Client: How does a nanobody grip a surface where charged side chains sit right beside greasy, aromatic ones? That is the problem at this site on holo-[acyl-carrier-protein] synthase from Streptococcus pneumoniae serotype 4.

The target is: MIVGHGIDIEELASIESAVTRHEGFAKRVLTAQEMERFTSLKGRRQIEYLAGRWSAKEAFSKAMGTGISKLGFQDLEVLNNERGAPYFSQAPFSGKIWLSISHTDQFVTASVILEENHES

The starting nanobody is: EVQLVESGGGLVQPGRSLTLSCAASGFTFSDAYMGWYRQAPGKQRELVAAIGIIATNYADSVKGRFTISRDNAKNSIYLQMNSLRPEDTALYYCARDEILSPDDFDDVWGQGTQVTVSS

Here is the predicted structure of the unmutated complex.
Amino acid sequence: MIVGHGIDIEELASIESAVTRHEGFAKRVLTAQEMERFTSLKGRRQIEYLAGRWSAKEAFSKAMGTGISKLGFQDLEVLNNERGAPYFSQAPFSGKIWLSISHTDQFVTASVILEENHES
Amino acid sequence: EVQLVESGGGLVQPGRSLTLSCAASGFTFSDAYMGWYRQAPGKQRELVAAIGIIATNYADSVKGRFTISRDNAKNSIYLQMNSLRPEDTALYYCARDEILSPDDFDDVWGQGTQVTVSS
Repeated sequence: MIVGHGIDIEELASIESAVTRHEGFAKRVLTAQEMERFTSLKGRRQIEYLAGRWSAKEAFSKAMGTGISKLGFQDLEVLNNERGAPYFSQAPFSGKIWLSISHTDQFVTASVILEENHES
Repeated sequence: EVQLVESGGGLVQPGRSLTLSCAASGFTFSDAYMGWYRQAPGKQRELVAAIGIIATNYADSVKGRFTISRDNAKNSIYLQMNSLRPEDTALYYCARDEILSPDDFDDVWGQGTQVTVSS
């Protein structure tokens, strides 16, 4: 049973500006494991990665109905599976979490669907 | 409105223990991402420990010695500091971490409680 849905869209320029203006921005948004991936990337790919994780975590918070200000970014972790698809490896939700991230040259968007575990 | 009040600081000898407390009010505490930061004279403020709903994070310098915990019934977080060292001497702040947007941060800080570790 679907119990939540959230979507977020962000400008890549806004994320790039935040990283440039605030030394600790990426570290506050990303877990240690996400930071390893972030620091291994360069240029536009690095900003796209961070923007994707930001957008995914925002979409999750919206799907939970708690709003942005109520959930810490460190309670959420988004990794890639063997096929390269993003997924939540850590989140305060015990059911299924469906995640999709897409981007253009200017924007990133994420969609999250929360599904309760089977009842059987 | 939003308030964070630290307590429990003091002067202690190296190797001893101390527990810091932070009482929070003015927001929904149970979902908040909370932390302890410290600032020594002439240094930048640094994260010591943080706690969310399921995550805990520690600075490398305190792992194994410090433990953060929360009590949602009392709207409080705690920092148990064991095996204290002179380099742990600092003003310790309780904080609620919040990023509203990439350009809009709404962090709240307490006034701080002094911890001094000295012979």

Consultant: Every structure and binding change here is computed, reflecting how a model judges each variant's interface, and none is measured. Numbering runs sequentially along each chain, without an antibody scheme.

At the start, the binder's CDR1 lies against target Lys70, Gly72 and Gln74, while its CDR2 makes backbone hydrogen bonds with target Asp75. CDR3 covers the target's Phe25 and Trp54 and offers acidic side chains to its Arg28. Each design is compared with the best so far, the reference.

Client: What does P102Y do in CDR3?

Consultant: It is predicted to weaken binding greatly. The binder's Pro102 rests on target Ile15 and Trp54, both in helices, and with tyrosine the nanobody cannot be placed reliably. The larger ring may not fit, or may reshape the loop. Proline stays.

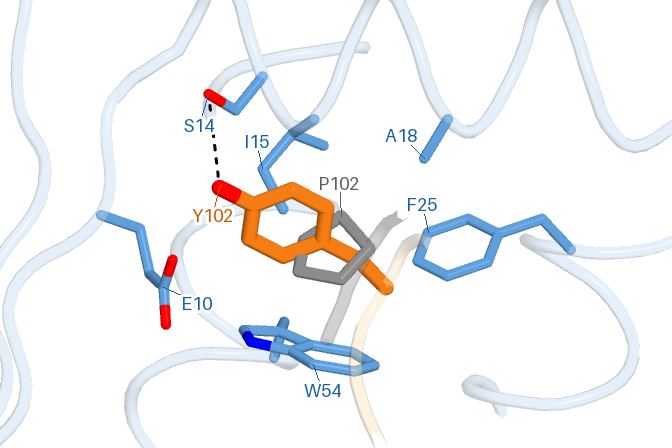
P102Y, with the old side chain in gray, the new in orange, and target residues including Ile15, Phe25 and Trp54 in blue. Dashes in these pictures mark polar contacts in a single prediction; the text follows the consensus of the predictions, so the two can differ.

Client: What about D31N, I53R and E98I, one in each CDR?

Consultant: That design comes out behind in the prediction and is dropped. Binder Asp31 lies against target Lys70, which Asn31 only grazes. Arg53 keeps isoleucine's contacts with target Asp75 and Pro92, and Ile98 trades glutamate's packing on target Ser69 for a backbone hydrogen bond with Arg28. Contacts with target Gly72 and Gln90 also disappear, but no single mutation can be blamed.

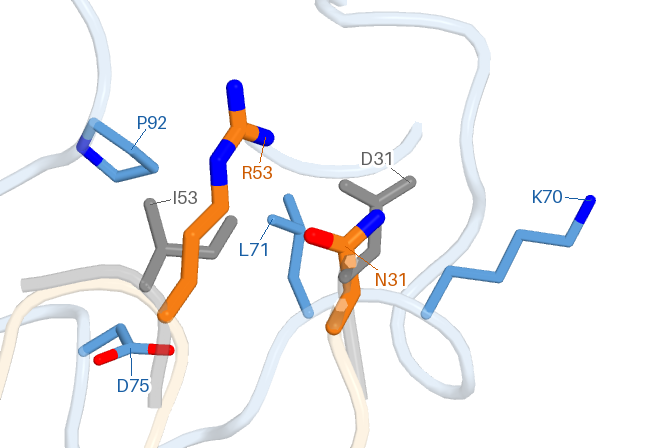
I53R and D31N with target Lys70, Leu71, Asp75 and Pro92.

Client: And D97W, in CDR3?

Consultant: It is expected to reduce affinity sharply. Binder Asp97 forms a salt bridge with target Arg28, while the tryptophan variant has no dependable bound arrangement. Lost charge, added bulk or both could be responsible. The starting design remains the reference.

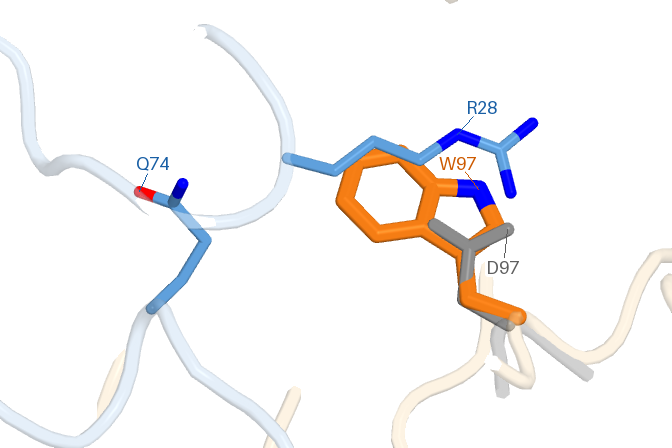
D97W beside target Arg28 and Gln74.

Client: How does D31W fare in CDR1?

Consultant: It is predicted to strengthen binding, and becomes the reference. Where aspartate meets target Lys70, tryptophan spreads across Met64, Thr66, Ser69 and Leu71. Binder Ile99 also gains a backbone hydrogen bond with target Lys70, though it leaves Phe73. This target loop seems to reward a side chain that covers its nonpolar surface.

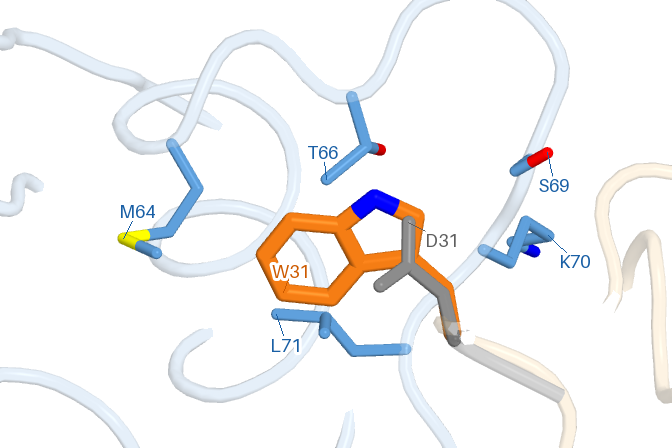
D31W among target Met64, Thr66, Ser69, Lys70 and Leu71.

Client: Suppose CDR3 takes E98W, P102N and D103Y together.

Consultant: Predicted binding is about the same, so none is kept. Unlike the loosely placed Glu98, Trp98 lies on target Ser69 and Lys70 and makes a backbone hydrogen bond with Arg28. Asn102 gives up proline's contacts with target Glu10, Ile15 and Trp54, but Tyr103 covers that patch. The salt bridge to target Arg21 passes from binder Asp103 to Asp104. Gains and losses may cancel.

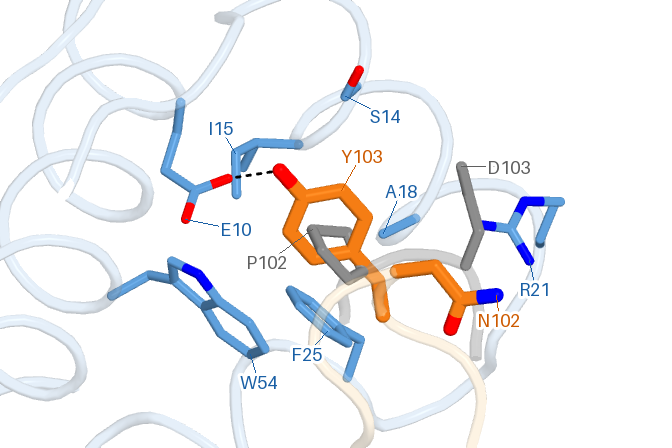
D103Y and P102N with target Glu10, Ile15, Arg21, Phe25 and Trp54.

Client: What happens with I53R in CDR2, plus F105W and D107E in CDR3?

Consultant: The design falls far behind in the prediction and is discarded. In the reference, Ile53 meets target Asp75 and Pro92, Phe105 nestles against His22, Phe25 and Arg28, and Asp107 pairs with that arginine. The variant yields no trustworthy complex to compare. Even similar replacements might crowd Arg28 by being larger, but their effect cannot be separated from that of I53R.

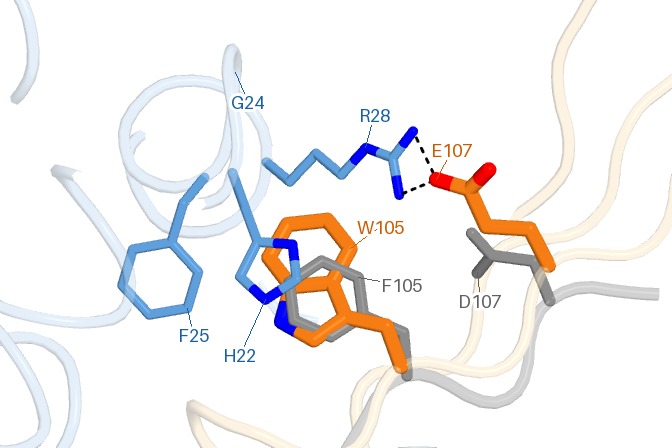
F105W and D107E near target His22, Gly24, Phe25 and Arg28.

Client: And I54V, in CDR2?

Consultant: Expected affinity is essentially unchanged, and isoleucine stays. Valine, a carbon smaller, loses target Ala91 but still reaches Gln90 and Pro92. It also keeps the backbone hydrogen bond with Asp75, which may explain the tolerance.

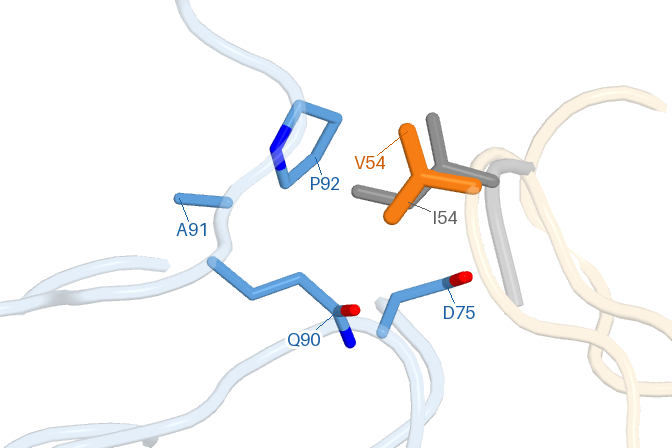
I54V against target Asp75, Gln90, Ala91 and Pro92.

Client: What of W31I in CDR1, with D97E and S101G in CDR3?

Consultant: Together they are expected to enhance affinity, and all three enter the reference. Ile31 loses tryptophan's contact with target Met64 but retains Thr66, Ser69 and Leu71. Asp97 only brushes target Arg28 in the outgoing reference, whereas Glu97 forms a salt bridge, plausibly through its longer reach. Gly101, like serine, hardly meets the target. The credit belongs to the set.

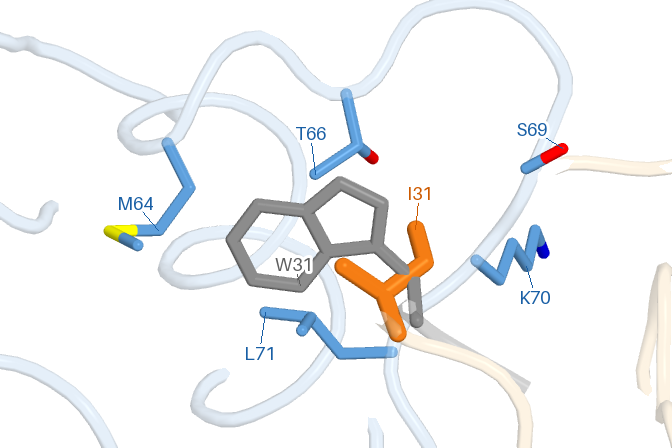
W31I with target Met64, Thr66, Ser69 and Leu71.

Client: How does Y33H do in CDR1?

Consultant: It is predicted to weaken binding, so tyrosine stays. Tyr33 leans on target Gln74, and histidine touches both Gly72 and Gln74, so local contacts don't explain the result. The cost may lie in CDR3, where Glu97 loses its bridge to target Arg28 and Leu100 its backbone hydrogen bond with target Lys70.

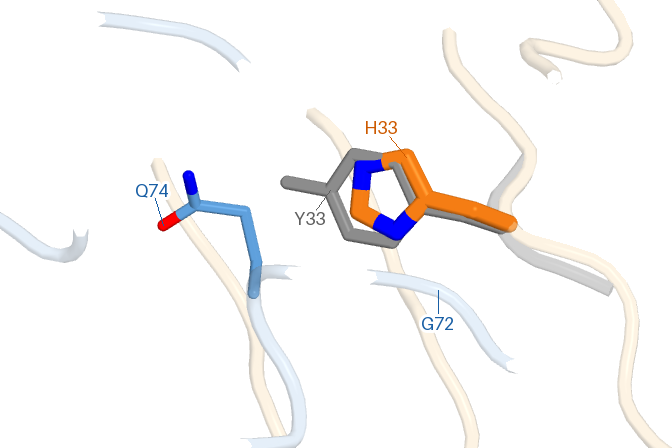
Y33H next to target Gly72 and Gln74.

Client: And P102H, in CDR3?

Consultant: This comes out behind in the prediction, and the reference stands. Histidine keeps proline's contacts with target Glu10, Ser14, Ile15 and Trp54, adding Phe25 and a hydrogen bond to Glu10. Yet binder Glu97 loses its bridge to target Arg28. Proline may support a loop shape worth more than those additions.

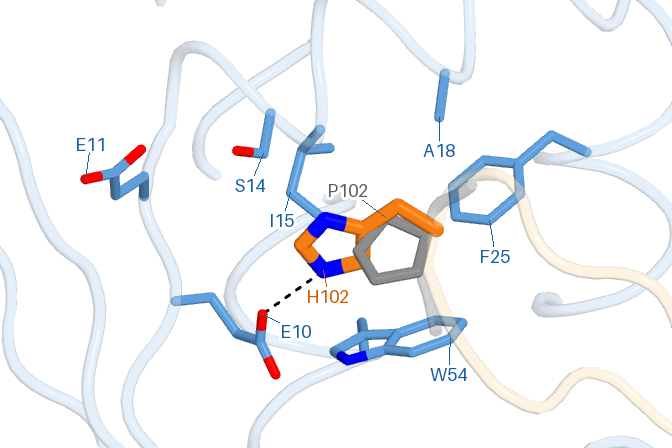
P102H amid target Glu10, Ser14, Ile15, Phe25 and Trp54.

Client: What does the neighbouring mutation D103Y do alone?

Consultant: It leaves predicted binding roughly level and is not adopted. Binder Asp103 has a salt bridge to target Arg21 and a hydrogen bond to His22. Tyrosine instead lies along the helix at Ser14 and Ser17, hydrogen bonding to the Ser14 backbone, apparently an even exchange.

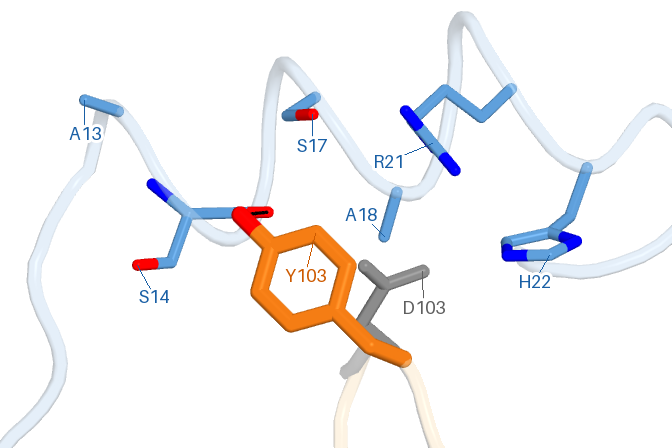
D103Y alongside target Ser14, Ser17, Arg21 and His22.

Client: And D103N?

Consultant: No real change in affinity is expected, so aspartate remains. The neutral amide loses the bridge to target Arg21, but keeps the His22 hydrogen bond, bonds to the Ser14 backbone and touches Ala18. A charge here seems dispensable when other contacts replace it.

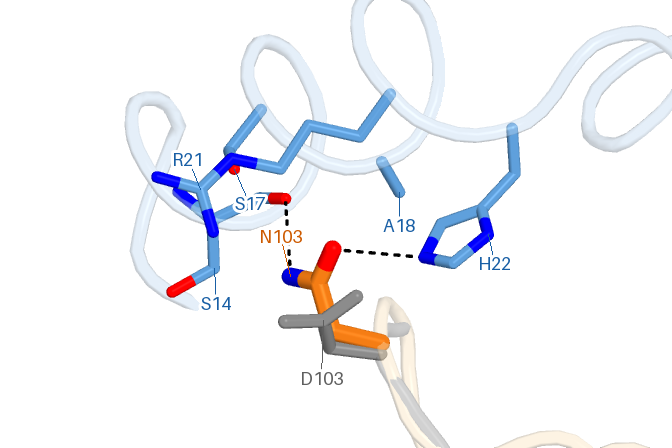
D103N with target Ser14, Ala18, Arg21 and His22.

Client: How about E98L, also in CDR3?

Consultant: It comes out ahead in the prediction and joins the reference. Glutamate only skims target Arg28, Ile68 and Lys70, and leucine is scarcely in contact either. Binder Ile54 regains target Pro92, but the contacts offer no clear explanation.

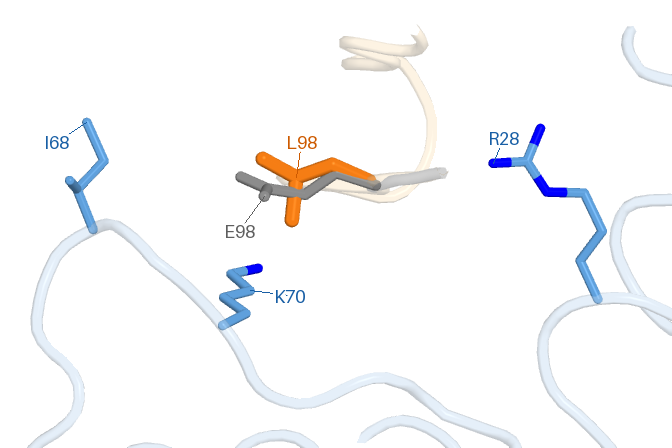
E98L near target Arg28, Ile68 and Lys70.

Client: What follows from T28Y in CDR1, with L100W and F105Q in CDR3?

Consultant: They are predicted to weaken binding severely, and are not kept. Tyr28 settles on target Ser69, which threonine hardly reaches. Gln105 makes no lasting contact, and Trp100 takes over Phe105's place on target His22, Phe25 and Arg28, giving up Leu100's backbone hydrogen bond with target Lys70. CDR2 also loses packing on target Asp75, Ala91 and Pro92. This suggests a costly shift of the binder, with no one mutation isolated as the cause.

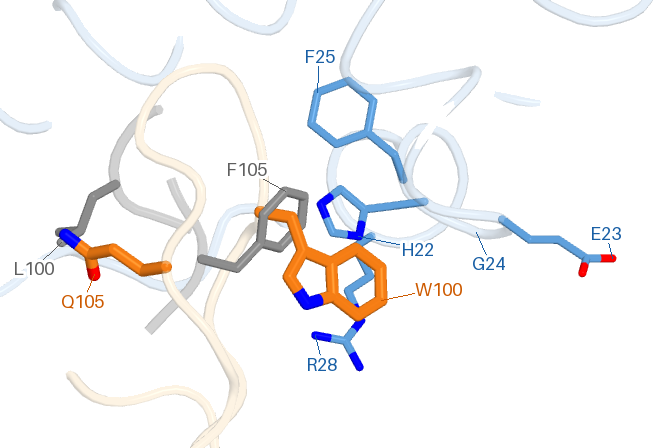
L100W and F105Q, with the old binder laid onto the new pose, beside target His22, Phe25 and Arg28.

Client: Which design is best overall?

Consultant: The one carrying D31I, D97E, E98L and S101G. It comes out far ahead of the start in the prediction, with a confidently modelled interface.

Its sequence is: EVQLVESGGGLVQPGRSLTLSCAASGFTFSIAYMGWYRQAPGKQRELVAAIGIIATNYADSVKGRFTISRDNAKNSIYLQMNSLRPEDTALYYCARELILGPDDFDDVWGQGTQVTVSS

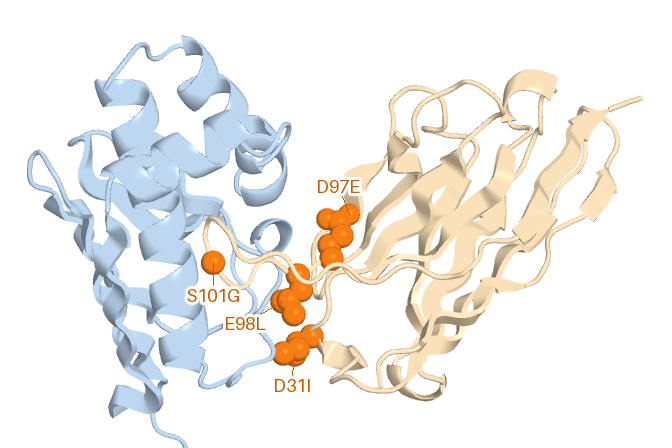
The whole final complex, with the target pale blue, the binder pale orange and side chains that differ from the start as orange spheres.

Client: So what does this target want from a binder?

Consultant: The predictions favor a hydrophobic side chain at binder position 31, against the target loop from Thr66 to Leu71, and tyrosine over histidine at 33. Binder residues 53 to 55 hold target Asp75 through backbone hydrogen bonds, with either isoleucine or valine serving at 54.

In CDR3, they favor acids at 97 and 107 around target Arg28, and leucine over glutamate at 98. Binder Ile99, Pro102 and Phe105 supply nonpolar cover for the target's aromatic patch, while 103 accepts aspartate, asparagine or tyrosine.

They argue against tryptophan at 97 and aromatic rings at 102. Replacing Phe105 looks risky too, though that evidence comes only from combined mutations. A side chain that adds contacts of its own can still lower predicted affinity, so judge it by what happens across the whole interface.